The target is an Apple domain of human plasma kallikrein: CHSKIYPGVDFGGEELNVTFVKGVNVCQETCTKMIRCQFFTYSLLPEDCKEEKCKCFLRLSMDGSPTRIAYGTQGSSGYSLRLC

The starting binder is an antibody Fv: VH: EVQLVESGGGLVQPGGSLRLSCAASGFTFSYYYMNWVRQAPGKGLEWVGEIAKKTVKYTTHYAESVKGRFTISRDDSKNSLYLQMNSLKTEDTAVYYCARENDWDIDDDDEDYQHMPWGQGTTVTVSS VL: DIVMTQTPLSLSVTPGQPASISCKSSQSKPNRRGSEYLNWVLQKPGQSPQRLIYEASNRDSGVPDRFSGSGSGTDFTLKISRVEAEDVGVYYCMQHYLHLTFGQGTKLEIK

Structure prediction before any mutation:
């Protein structure tokens, strides 16, 4: 079970959806509700935020793991909780 | 009541073009990925392609058998899905279905798991 | 590219008897279970396809409880506990992860 949120990390993959949500935990919940979503990145970049909500990038890859992991980013990443 | 109605099928010569439409009603069309699936006479179901929603910039993906010849598009203001078919071959002869994906936004979870609507199909015949 | 292989491709059943259809995926992706992406679809004669089972084992609304799905990883099974005349048609397993992938279909007939 990969419930941990990883601050400052961007999980790259194929985009399933991008939506604005209030907080990283809502982003994780959104990914968890989407059967195809495997992992997510919640961006805190100013251009990705409006009205107290920020972009939640909902992603997948062929094997279910991020295809790229970037460090030192403005945001947080994590995994879908469906495997828990 | 969720409905998907295909139209635009017909008889066309090899090398010709045809545009199919799928009219959607009874749900918020812009929330969903849409698919085209076809079935040649006496054969099984074959995925043709998909189109994403606006938030993913309407990204499309196609089966190898149609890539470069077919183009999927949508008009969310008209609740319509389209398939532009060019350079048609006899192998493209089939009934073409549109189908709604269960890829949704947050508030449709119970309904999404219980429904995957298909249209009635429209027939394309590619023949000399 | 994932290939879905169904067995048998044709099945002839006496009314009231059970039926079983197998579906095997060439690979289990993206996780070891695979069940979340496996669906069963029925196409009755002269009709459009309709989904029966989602996430390997959950019946869609209005599907009789004589239909049940099971399996995980690469091996999945659809069972009909007592076949009825209205069950005739072609059954497809369908994977929905990157995009839709269909098995070859299993034609169910009544003896």
């Amino acid at each position: 079970c990969h419930s941990k949120i990883y601050p400052g990390v961007d999980f790259g993959g194929e985009e399933l959806n991008v939506t604005f949500v209030k907080g990283v935990n809502v982003c994780q919940e959104t990914c968890t509700k989407m059967i195809r979503c495997q992992f997510f990145t919640y961006s805190l970049l100013p251009e990705d935020c409006k009205e107290e909500k920020c972009k939640c990038f909902l992603r997948l890859s062929m094997d279910g793991s991020p295809t790229r992991i970037a460090y030192g980013t403005q945001g947080s990443s994590g995994y879908s909780l469906r495997l828990c | 009541e969720v409905q998907l109605v295909e139209s635009g099928g017909g008889l066309v010569q090899p090398g010709g073009s045809l545009r199919l439409s799928c009219a959607a009603s009874g749900f918020t069309f812009s929330y969903y990925y849409m698919n085209w699936v076809r079935q040649a006479p006496g054969k099984g179901l074959e995925w043709v392609g998909e189109i994403a929603k606006k938030t993913v910039k309407y990204t499309t993906h196609y089966a190898e058998s149609v890539k470069g010849r077919f183009t999927i598009s949508r008009d969310d203001s008209k609740n319509s899905l389209y398939l532009q078919m060019n350079s048609l071959k006899t192998e493209d002869t089939a009934v073409y279905y549109c189908a709604r994906e269960n890829d949704w936004d947050i508030d449709d979870d119970d309904e999404d798991y219980q429904h995957m609507p298909w249209g009635q199909g429209t027939t394309v015949t590619v023949s000399s | 590219d994932i290939v879905m292989t169904q067995t048998p491709l044709s099945l002839s059943v006496t009314p009231g008897q059970p039926a079983s259809i197998s579906c095997k995926s060439s690979q289990s992706k993206p996780n070891r279970r695979g069940s979340e992406y496996l669906n069963w679809v029925l196409q009755k004669p002269g009709q459009s396809p309709q989904r029966l089972i989602y996430e390997a084992s959950n019946r869609d609304s209005g599907v009789p409880d004589r239909f049940s799905g099971s399996g995980s990883g690469t091996d999945f099974t659809l069972k009909i506990s007592r076949v009825e005349a209205e069950d005739v048609g072609v059954y497809y397993c369908m994977q929905h992860y990157l995009h839709l992938t269909f098995g070859q279909g299993t034609k169910l007939e009544i003896k």

Numbering is sequential along each chain. Antibody residues carry a VH or VL label, and unlabelled residues belong to the target. The site centres on a loop bearing Ile35 and Arg36. VH covers the Glu14 to Asn17 strand and the helix holding Thr30 and Lys33, while VL reaches Gln38, Leu60 to Gly64, and Leu83.

All structures and binding effects here are model predictions, and experiments could disagree. Each candidate is made from the template, the best design so far, and compared with it.

With glutamate in place of VH Ile106, the first candidate scores above the starting design and becomes the template. This CDR-H3 isoleucine rests against Thr30, whereas glutamate only grazes Asn17, and VL Asn31 loses Leu83. These contacts do not explain the gain.

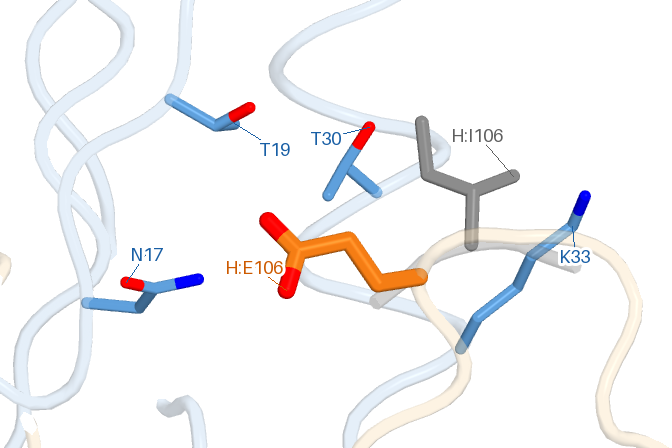
Glutamate in place of VH Ile106 near Asn17, Thr19, Thr30 and Lys33, with the old side chain gray, the new one orange and target residues blue. These views use one predicted model apiece and draw its polar contacts as dashes; the discussion ignores those that don't recur across predictions.

Isoleucine in place of VL Arg32, together with serine in place of VL His96, scores slightly above the template, and both are kept. In CDR-L1, the arginine has no stable partner, but isoleucine lies against Asp63 and Gly64. Nearby, VL Asn31 gains a hydrogen bond to Ser65, and VL Arg33 one to the Arg82 backbone. Serine gives up most of the histidine's contact with Arg36. A better seated CDR-L1 may outweigh that loss, though neither change is tested alone.

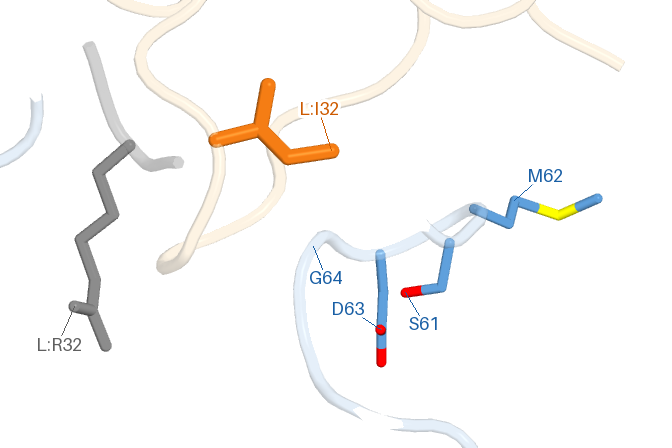
Isoleucine in place of VL Arg32 beside Ser61 to Gly64, with the old binder overlaid on the new pose.

The next candidate has aspartate in place of VH Tyr31 and isoleucine in place of VH Glu106. It scores slightly above the template and replaces it. VH position 31 makes no lasting contact either way. The glutamate, modelled in this comparison as hydrogen bonding to Thr19, gives way to an isoleucine with no partner, and other VH contacts with Asn17 and Ile35 disappear. The small gain has no evident cause at the interface.

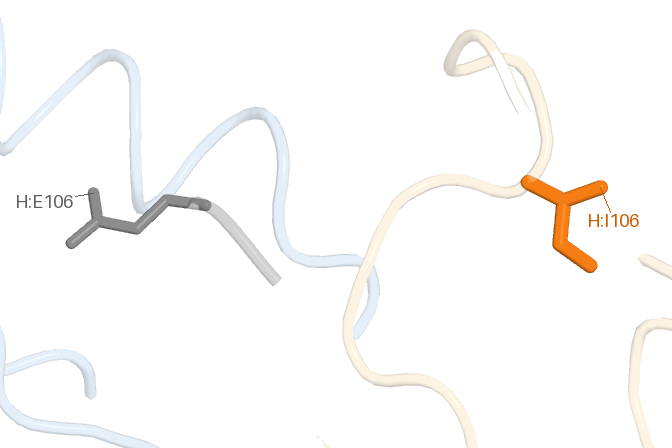
Isoleucine in place of VH Glu106, with the old binder overlaid on the new pose and no target residue near enough to draw.

Phenylalanine in place of VH Thr55, paired with valine in place of VL Arg33, scores far below the template, which stands. The threonine hydrogen bonds to Asn17, and the arginine to the backbone of Arg82 and Leu83. Neither new side chain can form such bonds, a plausible cause, but the candidate cannot be placed reliably on the target.

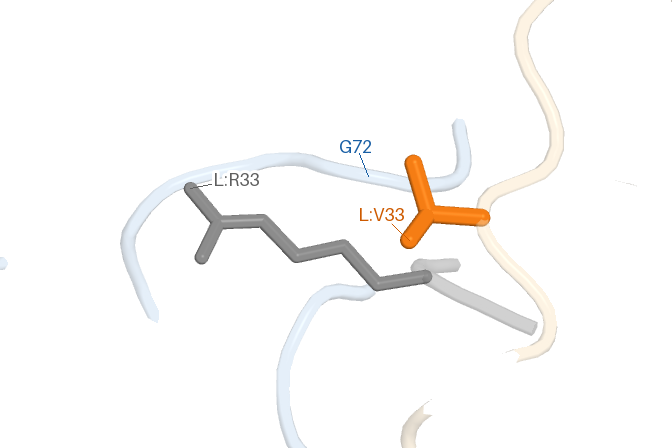
Valine in place of VL Arg33 near Gly72, with the old binder overlaid on the new pose.

Serine in place of VH Val56 scores far below the template and is dropped. This CDR-H2 valine lies across Glu15, Leu16 and Asn17, and with serine the binding arrangement becomes uncertain. A small polar group probably substitutes poorly for nonpolar cover over the strand.

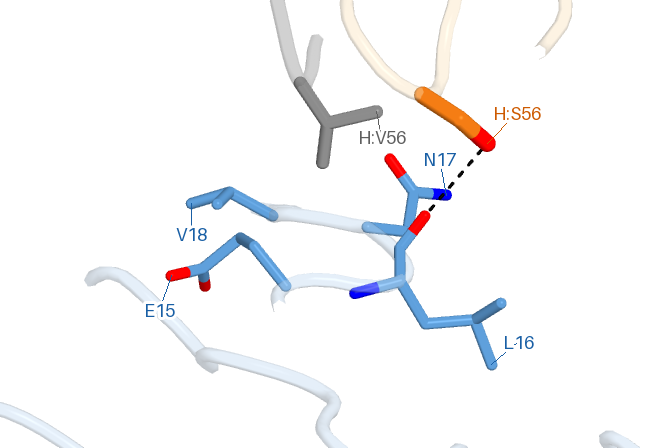
Serine in place of VH Val56, shown with Glu15 to Val18.

A candidate with glycine in place of VH Val56 and tryptophan in place of VL Leu98 scores about level with the template and is not adopted. Glycine hardly reaches the strand, but VH Thr55 gains a backbone hydrogen bond with Val18 and VH Lys57 meets Glu15. Tryptophan spreads over Leu60, Ser61 and Met62, without the leucine's backbone bond to Arg36. The valine is therefore replaceable in some settings: perhaps glycine lets the loop settle differently, or tryptophan compensates.

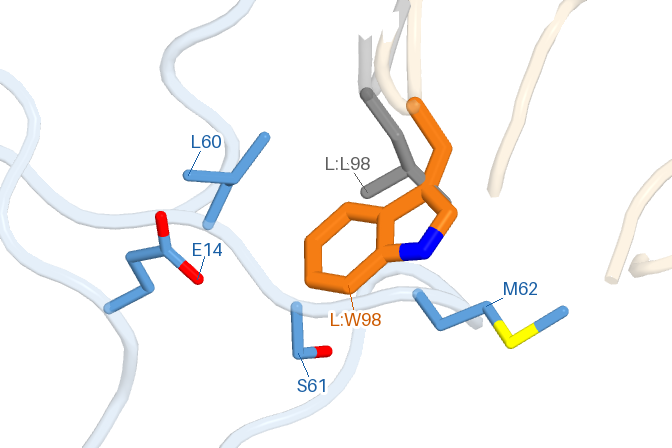
Tryptophan in place of VL Leu98, shown with Glu14, Leu60, Ser61 and Met62.

With tyrosine in place of VH Asp105 and phenylalanine in place of VL Tyr97, the candidate scores far below the template and is set aside. The aspartate forms a salt bridge with Arg82, and VL Tyr97 hydrogen bonds to the Ser61 backbone. Removing the charge, the hydroxyl or both may be responsible, but there is no dependable model of the new complex to inspect.

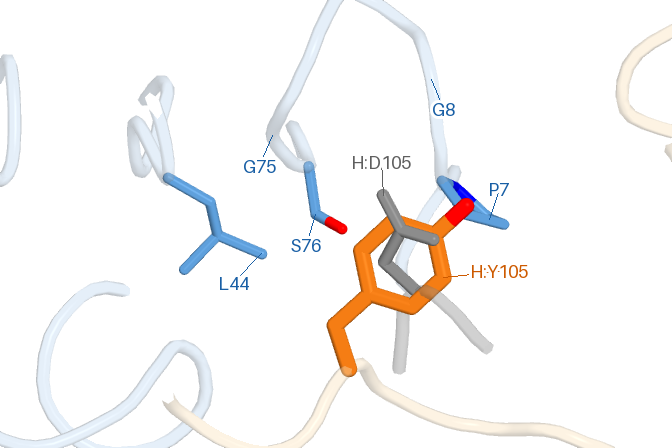
Tyrosine in place of VH Asp105 near Pro7, Gly8, Leu44, Gly75 and Ser76, with the old binder overlaid on the new pose.

Lysine in place of VH Ala52 scores above the template and is carried forward. Alanine makes no sustained contact, whereas lysine lies along Leu16 and forms a salt bridge with Glu14. VH Tyr33 and VH Glu50 also engage Arg36. A long hydrocarbon stem with a positive tip seems well suited to a strand presenting a leucine near an acid.

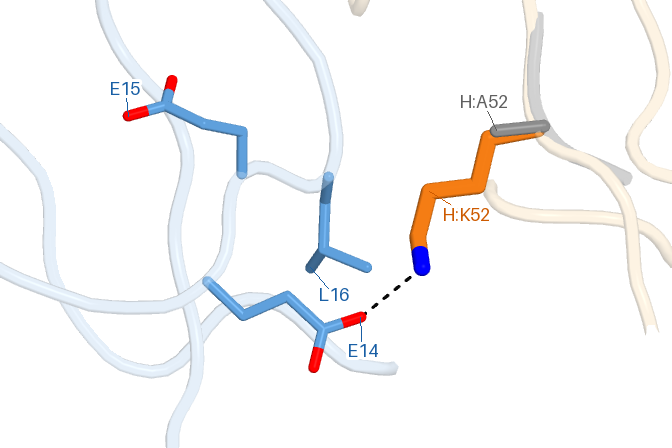
Lysine in place of VH Ala52, shown with Glu14, Glu15 and Leu16.

Next come phenylalanine in place of VH Glu101 and tryptophan in place of VL Gly34. The pair scores slightly above the template and joins it. The glutamate's salt bridge to Arg36 becomes an aromatic contact, reasonable chemistry because rings can attract arginine's flat, charged end. VL position 34 has no consistent contact before or after, though an indirect contribution remains possible.

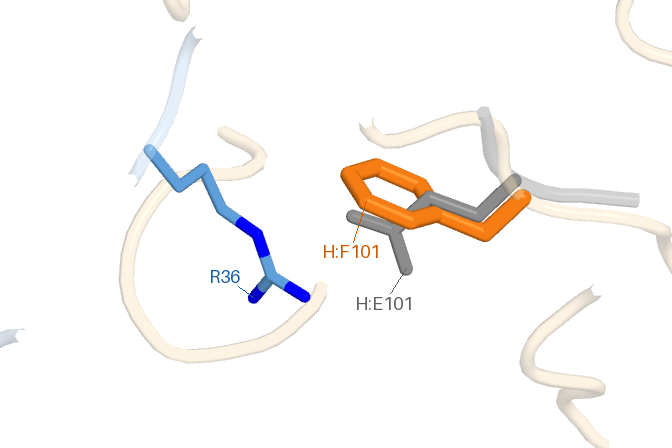
Phenylalanine in place of VH Glu101, shown with Arg36.

Combining isoleucine in place of VH Lys53 with histidine in place of VL Leu98 gives a candidate that scores above the template and succeeds it. Both residues at VH position 53 merely brush Asn17. Histidine keeps the leucine's contact with Met62 and trades those with Arg36 and Leu60 for a hydrogen bond to Glu14, while VL Ile2 also meets Met62. The contacts suggest a role for histidine, but the changes are not separated.

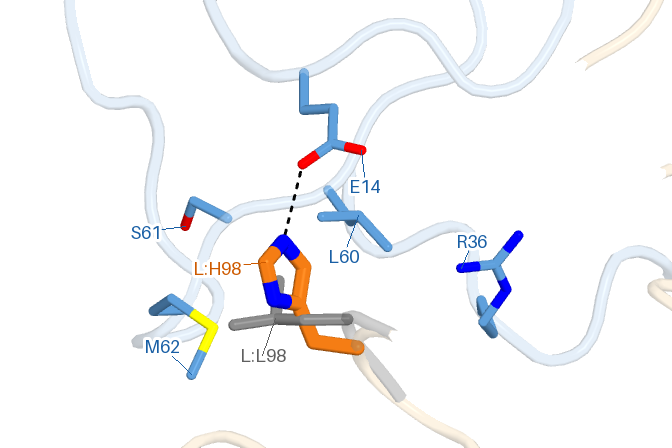
Histidine in place of VL Leu98, shown with Glu14, Arg36 and Leu60 to Met62.

Aspartate in place of VL Arg33, along with leucine in place of VL Tyr97, scores far below the template, so neither is kept. The short acid loses the bond to the Arg82 backbone and scarcely reaches Leu83. Leucine retains Arg36 and Leu60 but loses Gln38 and the bond to Ser61. Either missing hydrogen bond could contribute.

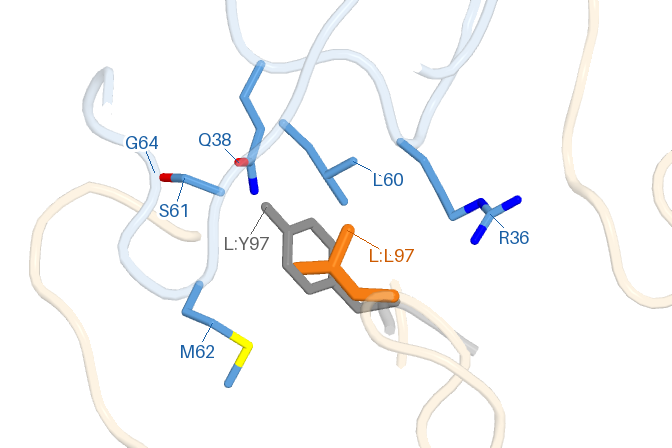
Leucine in place of VL Tyr97, shown with Arg36, Gln38, Leu60 to Met62, and Gly64.

Given aspartate in place of VH Trp104 and tryptophan in place of VL Glu55, the candidate scores roughly even with the template, which stays. Most of the VH tryptophan's contact with Thr30, Lys33 and Met34 disappears, possibly offset by VH Ile106 settling against Lys33 and Arg82. VL position 55 touches Ile35 with either side chain.

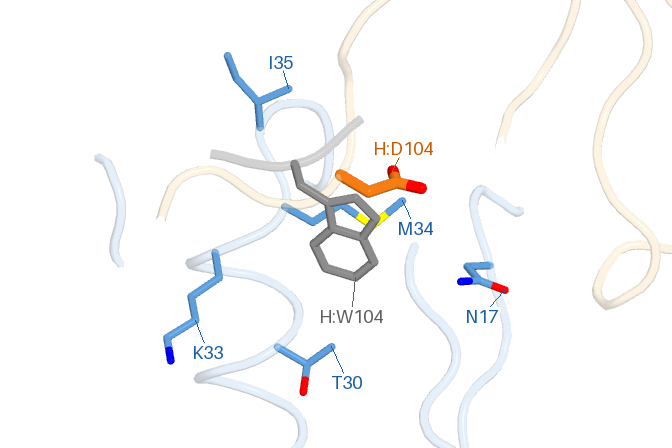
Aspartate in place of VH Trp104, shown with Asn17, Thr30 and Lys33 to Ile35.

Serine in place of VH Tyr33 scores below the template and is discarded. This CDR-H1 tyrosine leans on Leu16 and hydrogen bonds to its backbone. Serine appears too short for either job and only skims Arg36, while VH Lys52 loses its bond to the Glu15 backbone.

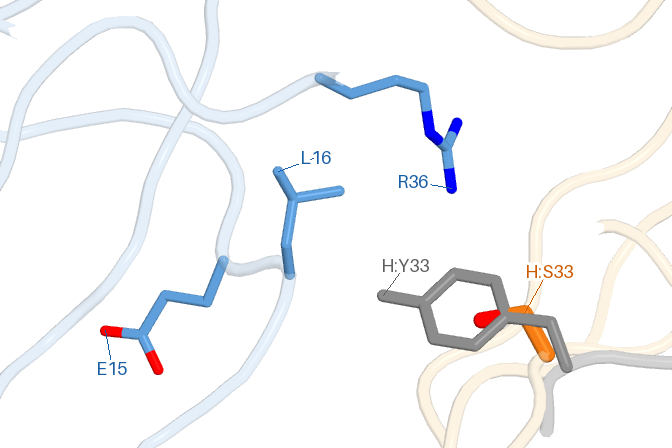
Serine in place of VH Tyr33, shown with Glu15, Leu16 and Arg36.

A candidate carrying lysine in place of VH Glu50 and serine in place of VH Trp104 scores slightly below the template and is not retained. Lysine removes a negative charge close to Glu14 but forms no salt bridge there. Serine touches Ile35 instead of Thr30, Lys33 and Met34, and Arg36 switches partners from VH Asp103 to VH Asp105. Lost packing may outweigh any relief of repulsion.

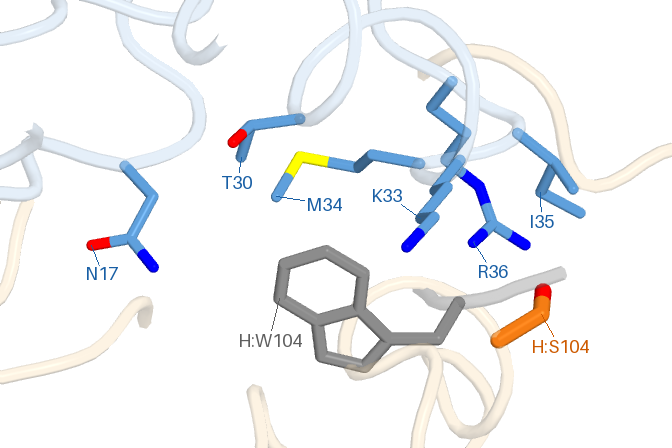
Serine in place of VH Trp104, shown with Asn17, Thr30 and Lys33 to Arg36.

The best design overall scores far above the start. It carries VH Asp31, VH Lys52, VH Ile53 and VH Phe101, with VL Ile32, VL Trp34, VL Ser96 and VL His98.

Its sequence is: VH: EVQLVESGGGLVQPGGSLRLSCAASGFTFSDYYMNWVRQAPGKGLEWVGEIKIKTVKYTTHYAESVKGRFTISRDDSKNSLYLQMNSLKTEDTAVYYCARFNDWDIDDDDEDYQHMPWGQGTTVTVSS VL: DIVMTQTPLSLSVTPGQPASISCKSSQSKPNIRWSEYLNWVLQKPGQSPQRLIYEASNRDSGVPDRFSGSGSGTDFTLKISRVEAEDVGVYYCMQSYHHLTFGQGTKLEIK

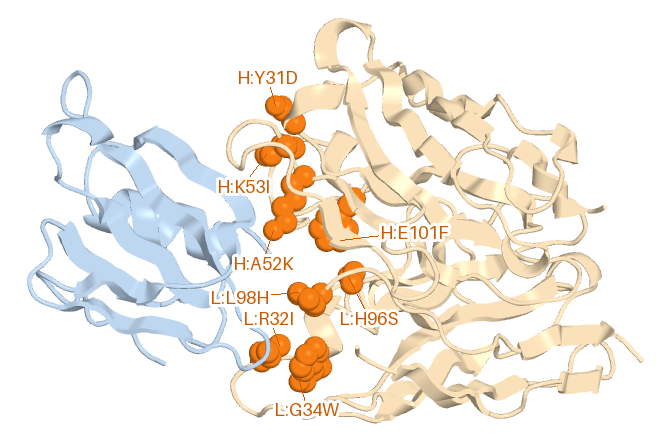
The whole final complex, with the target pale blue, the binder pale orange and side chains that differ from the start as orange spheres.

Along the target's Glu14 to Asn17 strand, the predictions favor a long positive side chain at VH 52, tyrosine at VH 33, and valine over serine at VH 56, each supported by a single change. Paired changes suggest hydrogen bonding side chains at VH 55 and VL 98. Around Arg36, the preferred design has an aromatic ring at VH 101 and an acid at VH 103. Toward Ser61 to Gly64 and Arg82, it has tyrosine at VL 97, a nonpolar residue at VL 32, arginine at VL 33 and an acid at VH 105.

VH Trp104 appears more negotiable. The predictions argue against shrinking VH Tyr33 or VH Val56 to serine, and against combinations that strip the polar contacts of VH Thr55, VH Asp105, VL Arg33 or VL Tyr97.